# Nanobody substitutions against a cyclophilin-like domain

The site on this cyclophilin-like domain-containing protein from Erysipelotrichaceae mixes aromatic rings with charged and polar groups. A binder has to cover the rings without burying polar atoms that lack partners. All structures and binding outcomes here came from computation, not experiment.

Target sequence: MKIKISDTRGNDVTCTLNESEAAHALERMLPLKTSLSDYASNEKGFMPPKKINVFGAPLANGGTEVLAYYRPWNVVMLIYGGYSEYDELYELGMPVAGQGQIRNMKGEVLIEEIY

Starting nanobody: QVQLVETGGGSVQAGDSLTLSCAASERLSSDYIIGWYRQVPGKEREPVAALFSSSTIINYADSVEGRFTISRDNAKNTMYLRMSSLKPEDTAVYYCAALFLARRRPSTNYWGQGTQVTVSS

Predicted complex (target, then binder):
């Protein structure tokens, strides 16, 4: 399963979703128009319209980038430029195209399923 | 080393307001989530309110949204939690915390000592 996150400025990022129920829950909320914000210097994020149940979801345990869910504050995060694990960060998927554009994305985004 | 000190806790009656303060010993970077957590004895610490990205993003727990307001005075390195319409279920020890979100390298999270808030019927 693939999703595309696109802003209004020509930036597109494509992610694969894993097989967790948490990733399926996000998929069921699409298409989604929302606001992408800078949560940290290497993290863009948005709040999904419904909380995501993380039972059985793998932890996001560090790497260069990830699509993850930070459960305590109900934020789907698009993390780039390296990260380490921290509590309650669950992996939903991985960026597979457009990773270099993540840092430039902001404002309104459309999140949609693609093939 | 950053130290966080909470003040302003106490006993009040349901419906009252109370404001907590959290003073930081130095300015923290925008990569910290700065916020309030609370703990009832025998339960896990739960998030209450937080500031992200130098206060441009504010999140609240569902149970307090509309009643609590988080704010910050950058000149004083102080964060505030204004609690209105308090309920007995808001009774807890309230902690301020600075948690490092970026995690590109080993870093320290900081917690205050906590301040008790008790709300009577």
């Amino acid at each position: 399963m693939k999703i595309k996150i696109s802003d209004t400025r020509g930036n597109d990022v494509t992610c694969t979703l894993n097989e967790s129920e948490a990733a399926h829950a996000l998929e069921r909320m699409l298409p989604l128009k929302t606001s992408l914000s800078d949560y940290a210097s290497n993290e863009k994020g948005f709040m999904p319209p419904k909380k995501i149940n993380v039972f059985g979801a793998p932890l996001a345990n560090g790497g260069t980038e990830v699509l993850a869910y930070y459960r305590p504050w109900n934020v789907v995060m698009l993390i780039y430029g390296g990260y380490s694990e921290y509590d309650e960060l669950y992996e939903l998927g991985m960026p597979v195209a457009g990773q270099g554009q993540i840092r430039n994305m902001k404002g309104e985004v459309l999140i949609e399923e693609i093939y | 080393q950053v130290q966080l000190v909470e003040t302003g806790g106490g006993s009040v009656q349901a419906g009252d307001s109370l404001t907590l303060s959290c003073a930081a010993s130095e300015r923290l970077s925008s990569d910290y989530i700065i916020g309030w957590y609370r703990q009832v004895p025998g339960k896990e610490r739960e998030p209450v309110a937080a500031l992200f990205s130098s206060s441009t993003i504010i999140n609240y727990a569902d149970s307090v949204e509309g009643r609590f307001t988080i704010s910050r005075d950058n000149a004083k390195n102080t964060m505030y939690l204004r609690m209105s319409s308090l309920k007995p279920e808001d009774t807890a020890v309230y902690y301020c915390a600075a948690l490092f979100l970026a995690r590109r390298r080993p870093s320290t999270n900081y917690w205050g000592q906590g301040t008790q808030v008790t709300v009577s019927s």

Numbering is sequential along each chain, and residues are the binder's unless assigned to the target. Each variant was built from and compared with the parent sequence, the best design up to that point.

Initially, framework Tyr37 and Pro47 and CDR2's Ala50, Phe52 and Asn59 surrounded target Trp73. CDR2 also covered target Tyr39, while CDR3 reached target Asn42, Ser84 and Tyr86.

## Leu101 to Gln

This CDR3 variant was predicted to bind worse. Leucine had rested against target Ala40 and Tyr86, whereas the glutamine variant could not be placed reliably. An amide probably suited this nonpolar contact poorly.

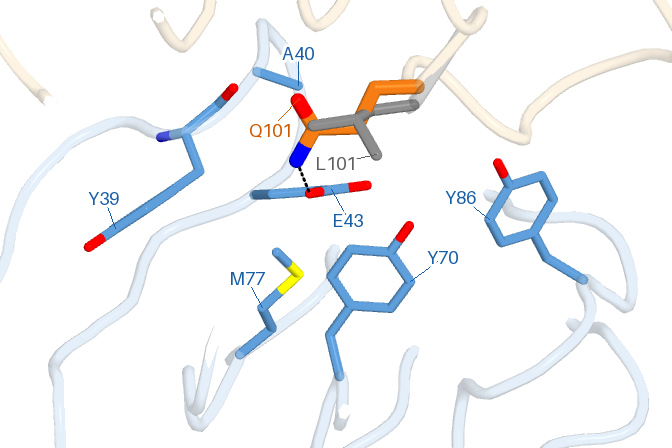
Leu101 to Gln near target Ala40 and Tyr86, with the old side chain gray, the new one orange and target residues blue. The close-ups each come from a single predicted structure, whose polar contacts are dashed; the text follows the consensus of the predictions, so the two can differ.

## Ile57 to Asn

This CDR2 substitution appeared to impair modelled binding. Isoleucine had lain against target Ser37 and Tyr39, and asparagine left the binding geometry uncertain. The ring may have needed a hydrophobic neighbor.

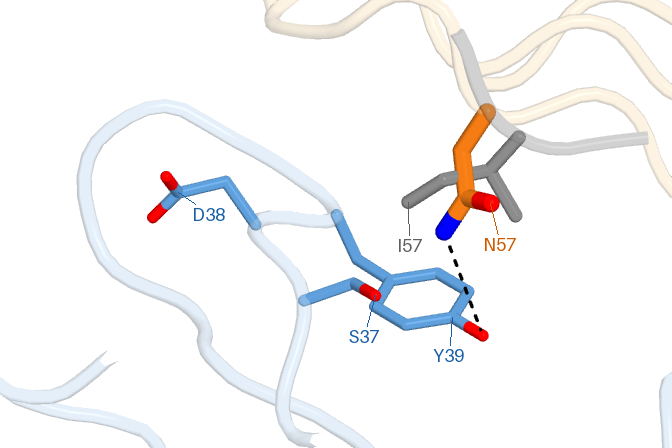
Ile57 to Asn beside target Ser37, Asp38 and Tyr39.

## Thr56 to Gly, Ala102 to Ser, Pro106 to Asn

Together these weakened predicted affinity, and no dependable complex emerged. Of the original residues, only CDR3's Ala102 had a stable contact, a backbone hydrogen bond to target Asn42. The effects could not be separated.

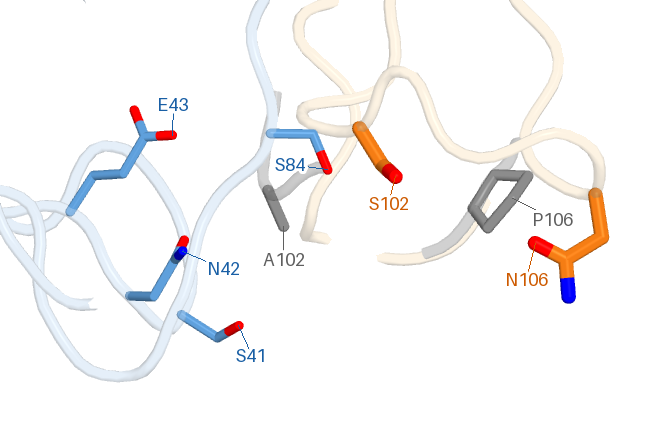
Ala102 to Ser and Pro106 to Asn, overlaid on the parent's pose near target Asn42 and Ser84.

## Ile33 to Leu, Ser55 to Asn, Leu99 to Glu

This variant was predicted to bind better and became the parent sequence. In CDR1, Leu33 sat against target Trp73, which isoleucine had only grazed, and Tyr37 gained a hydrogen bond to that tryptophan. CDR3's Glu99 came within light contact of target Tyr70, Trp73 and Tyr86, while CDR2's position 55 stayed unengaged. A closer fit around the indole was plausible, though no substitution was isolated.

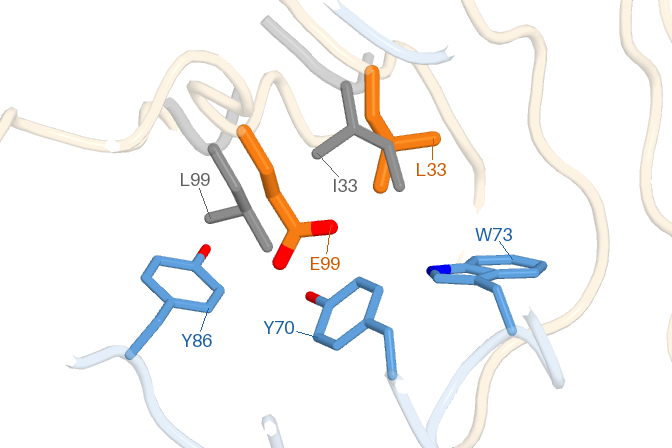
Ile33 to Leu and Leu99 to Glu near target Tyr70, Trp73 and Tyr86.

## Ser30 to Thr

This CDR1 substitution appeared to have little effect on modelled binding and was not kept. Serine had brushed target Tyr39 and threonine made no lasting contact, suggesting a peripheral position.

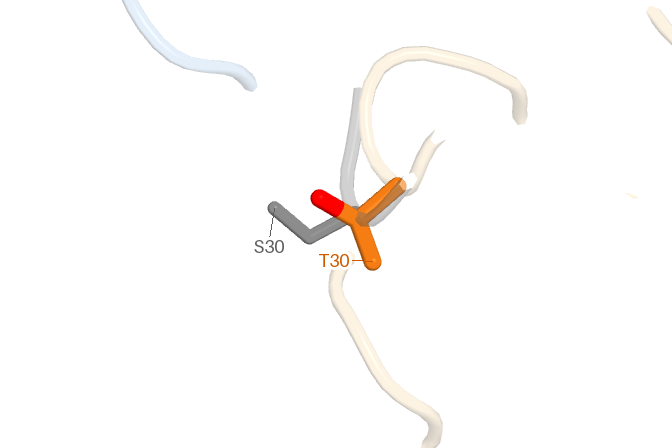
Ser30 to Thr, with no target residue close enough to draw.

## Ala102 to Ser

Alone, this substitution weakened predicted affinity. Both residues skimmed target Ala40, Ser41 and Asn42, but serine lost a slight contact with target Glu43, although Arg103 gained contacts with target Glu43 and Tyr83. The added hydroxyl found no hydrogen bond, which may have been the cost.

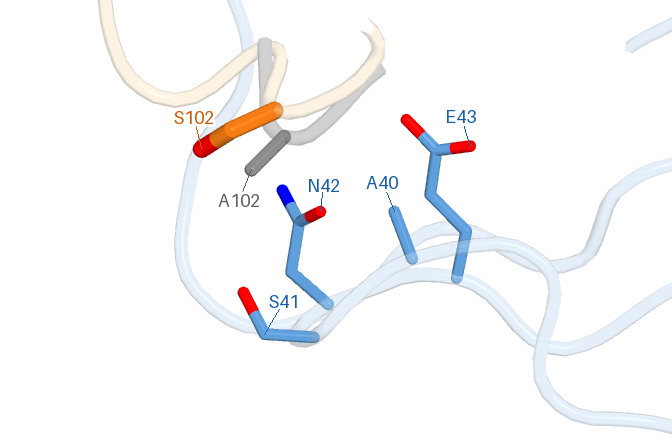
Ala102 to Ser beside target Ala40, Ser41, Asn42 and Glu43.

## Phe52 to Met, Ser53 to Tyr, Leu101 to Phe

This variant was predicted to bind far worse and had no reliable placement. Phe52 had bridged target Tyr39 and Trp73, Ser53 had hydrogen-bonded to the backbone of target Asp38, and Leu101 had lain near target Ala40. Losing one ring or crowding in two others could have been responsible.

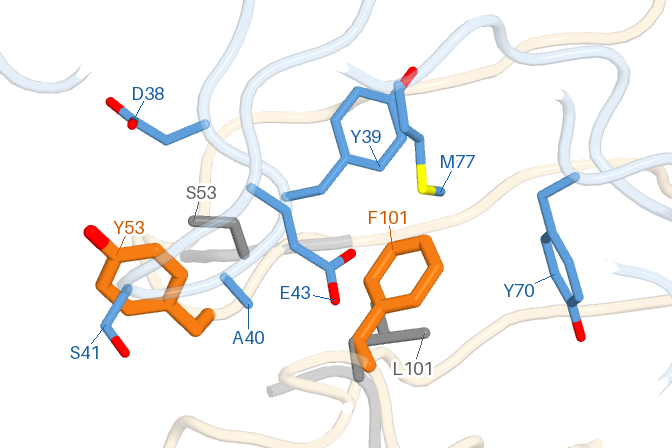
Leu101 to Phe and Ser53 to Tyr near target Asp38, Tyr39 and Ala40.

## Leu33 to Ile, Ala102 to Pro, Arg104 to His

The combination appeared to impair modelled binding. Ile33 still met target Trp73, Pro102 leaned on target Ala40, and His104, like arginine, only skirted target Gly82 to Ser84. These contacts did not explain the decline.

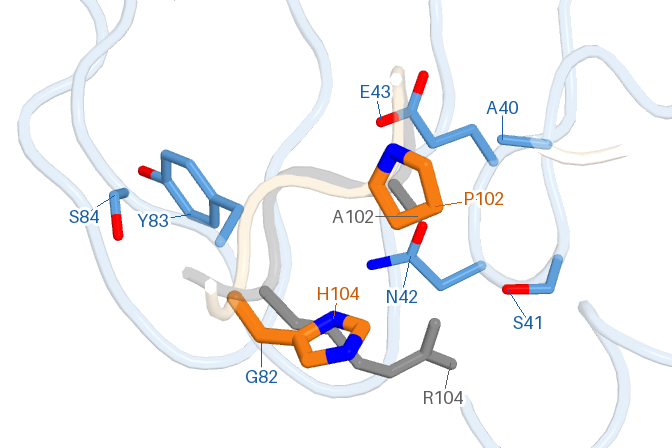
Ala102 to Pro and Arg104 to His near target Ala40, Asn42 and Ser84.

## Ser53 to Asn

This CDR2 substitution improved predicted affinity and was carried forward. Asparagine kept serine's hydrogen bond to the backbone of target Asp38 and also nestled against that residue. The larger polar side chain apparently covered more of the strand.

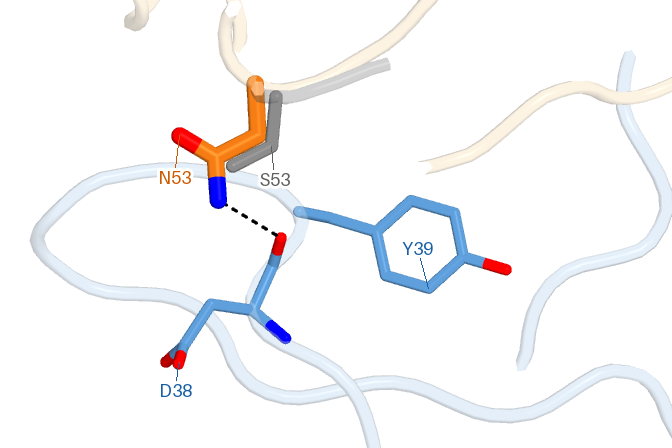
Ser53 to Asn beside target Asp38 and Tyr39.

## Arg104 to Leu, Pro106 to Asn

This CDR3 variant was predicted to bind worse. Arginine's loose contacts shrank to target Ser84 alone, and Asn106 lost proline's slight contact there. Neighboring Arg103 lost its backbone hydrogen bonds to target Ser84, suggesting that the loop had shifted.

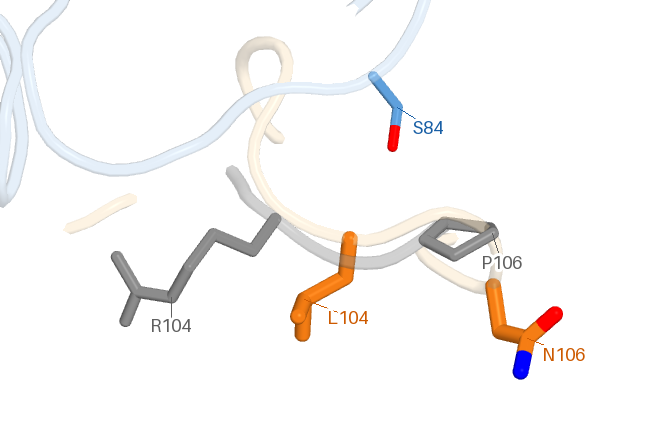
Arg104 to Leu and Pro106 to Asn near target Ser84, with the old binder overlaid on the new pose.

## Pro106 to Asn

Alone, this substitution appeared to improve modelled binding and entered the parent sequence. Proline had only grazed target Ser84, but asparagine rested on target Tyr86 and hydrogen-bonded to target Asp87, including its backbone. Proline has no donor for such bonds. The result implicated Leu104 in the preceding variant's decline.

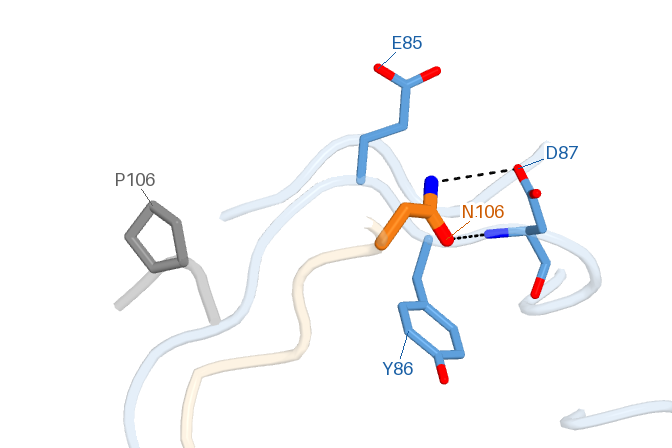
Pro106 to Asn near target Glu85, Tyr86 and Asp87, with the old binder overlaid on the new pose.

## Ile57 to Trp, Leu101 to Asn

The pair greatly weakened predicted affinity and left no trustworthy arrangement. Ile57 had covered target Ser37 and Tyr39, and Leu101 had met target Ala40. Bulk at 57, polarity at 101 or both may have been at fault.

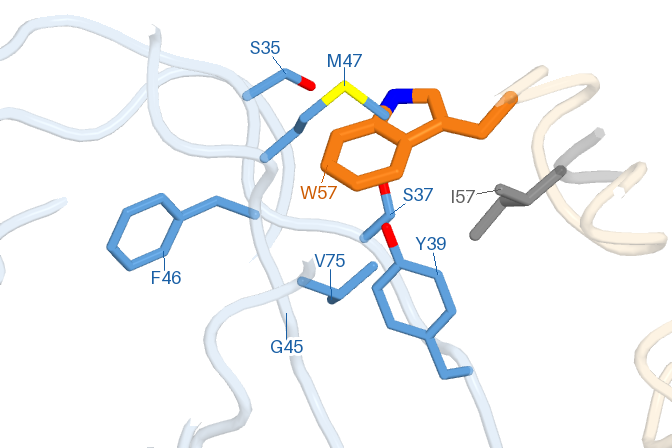
Ile57 to Trp near target Ser37, Tyr39, Met47 and Val75.

## Asn106 to Gly

This variant was predicted to bind about the same, so Asn106 stayed. Glycine gave up the bonds to target Asp87 and only brushed target Tyr86, while Ala102 regained its backbone bond to target Asn42. The earlier gain may therefore have owed more to freeing the loop from proline than to asparagine's bonds.

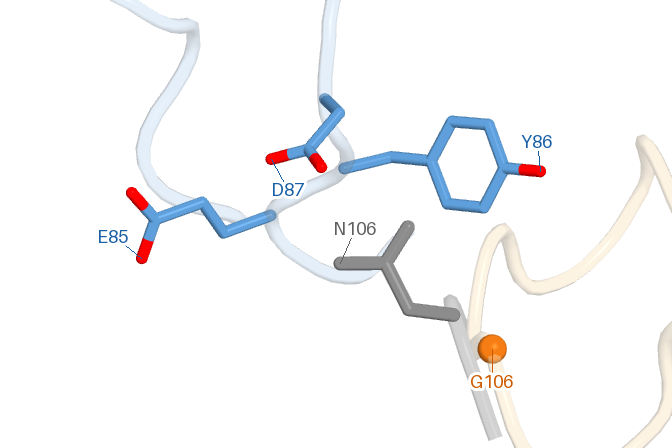
Asn106 to Gly beside target Glu85, Tyr86 and Asp87.

## Thr56 to Gly

This CDR2 substitution appeared to improve modelled binding and was retained. Neither residue held a target contact, but the neighbors rearranged. Ser54 took over Asn53's bond to the backbone of target Asp38 and met target Tyr39. Asn55 replaced Ile57 against target Ser37, and Leu101 eased away from target Ala40. Glycine's flexibility probably let the turn reseat itself.

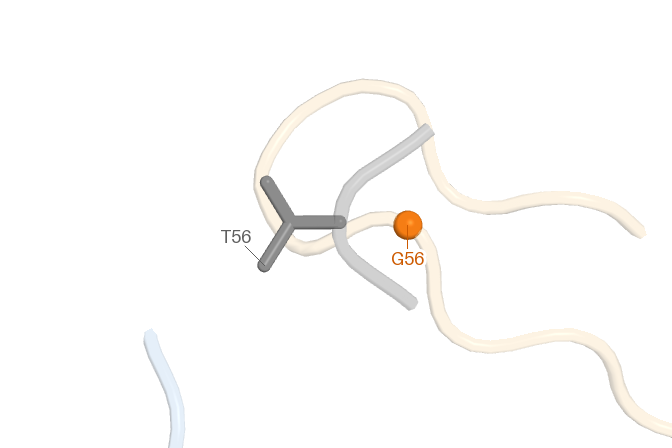
Thr56 to Gly, with no target residue near enough to show.

## Leu101 to Thr

This substitution greatly weakened predicted affinity. Leucine had lightly touched a patch including target Tyr39, Ala40 and Tyr70. Threonine hydrogen-bonded to the backbone of target Tyr39, but Arg104 lost close contacts with target Glu43 and Leu89 and its backbone bond to target Ser84. As with glutamine, a polar residue seemed unable to replace leucine's support of CDR3.

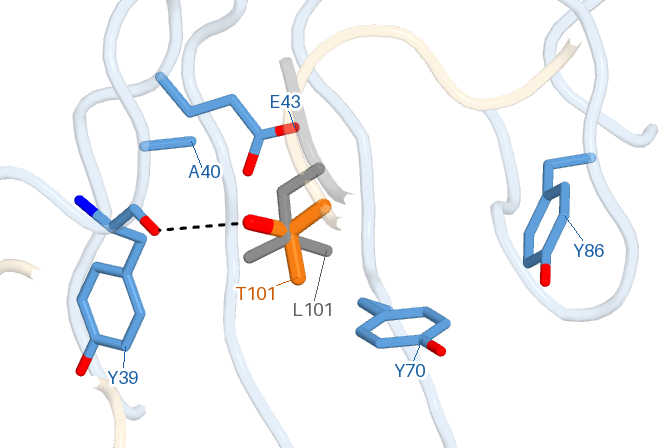
Leu101 to Thr near target Tyr39, Ala40, Glu43, Tyr70 and Tyr86.

## Phe100 to Asn, Arg104 to Leu

This CDR3 variant was predicted to bind better and became the parent sequence. Position 100 only grazed target Tyr86 before and after. Leu104 gave up arginine's salt bridge to target Glu43 and bond to target Ser84, and Asn106 lost its hold on target Tyr86 and Asp87.

However, Leu101 settled against target Tyr39 and Tyr70, Ala102 bonded to target Asn42, and Arg103 occupied the site Arg104 had left. Since Leu104 had been unfavorable earlier, its effect probably depended on the surrounding loop. Neither substitution could be credited alone.

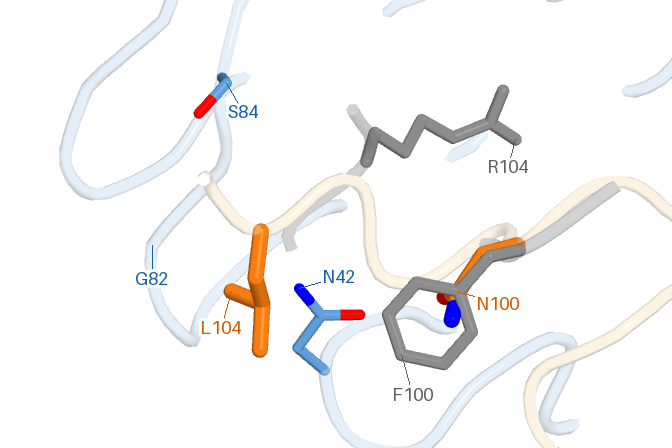
Arg104 to Leu and Phe100 to Asn, with target Asn42, Gly82 and Ser84 and the old binder overlaid on the new pose.

## Ile57 to Val, Ala102 to Pro, Arg103 to His

These substitutions appeared to impair modelled binding severely. Arg103 had formed a salt bridge with target Glu43, bonded to target Ser84 and lain along target Tyr86 and Leu89. The shorter, usually neutral histidine rested only on target Asn42. Pro102 met target Glu43, Met77 and Leu89 but lost alanine's backbone bond to target Asn42, and Glu99 lost a bond to target Tyr86. Val57 leaned on target Tyr39, which isoleucine had only brushed. The lost polar network was the likeliest cause, though no substitution was isolated.

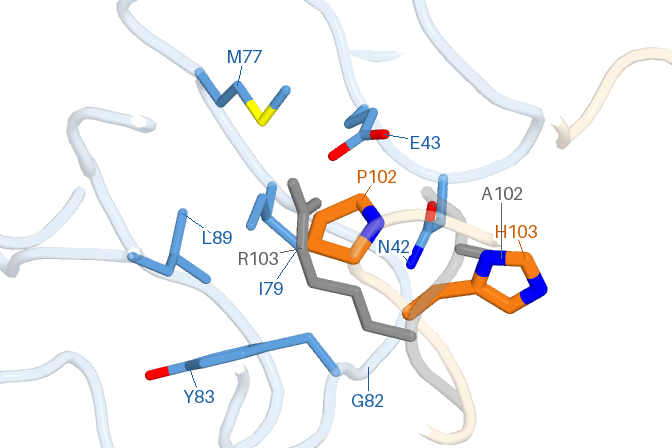
Arg103 to His and Ala102 to Pro near target Asn42, Glu43, Met77 and Leu89.

## Final design and target preferences

The best design carried Leu33, Asn53, Asn55, Gly56, Glu99, Asn100, Leu104 and Asn106. It was predicted to bind far better than the start, with a confidently modelled interface.

Final nanobody: QVQLVETGGGSVQAGDSLTLSCAASERLSSDYLIGWYRQVPGKEREPVAALFNSNGIINYADSVEGRFTISRDNAKNTMYLRMSSLKPEDTAVYYCAAENLARLRNSTNYWGQGTQVTVSS

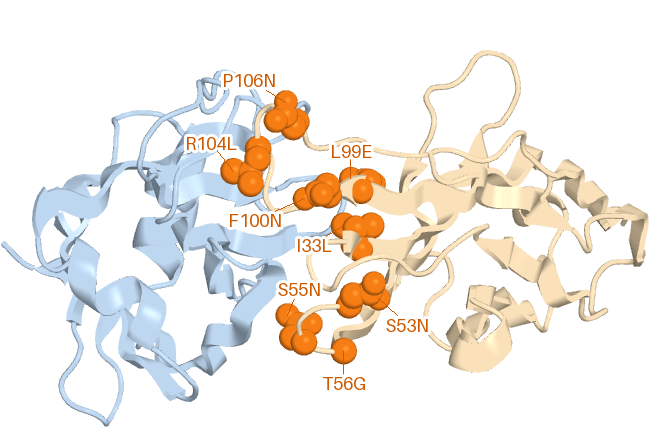
The final complex, with the target pale blue, the binder pale orange and side chains that differ from the start as orange spheres.

The predictions favored aromatic and nonpolar cover for the target's rings: Tyr37, Pro47, Ala50 and Phe52 around target Trp73, and Phe52 and Leu101 against target Tyr39. Small polar Ser54 and Asn55 bonded to the backbone of target Asp38, probably helped by Gly56. In CDR3, Glu99 accepted hydrogen bonds from target Tyr70 and Tyr86, Asn109 also bonded to target Tyr86, and Ala102's backbone met target Asn42. A long, positive Arg103 paired with target Glu43 while its backbone held target Ser84. Elsewhere, Asp31 bonded to target Ser41, Asn59 to the backbone of target Trp73, and Asp62 formed a salt bridge with target Lys51.

The predictions disfavored polar replacements for Leu101, asparagine at 57, serine at 102 and proline at 106. Proline at 102, histidine at 103 and large rings at 53, 57 or 101 were also suspect, but were tested only in combinations.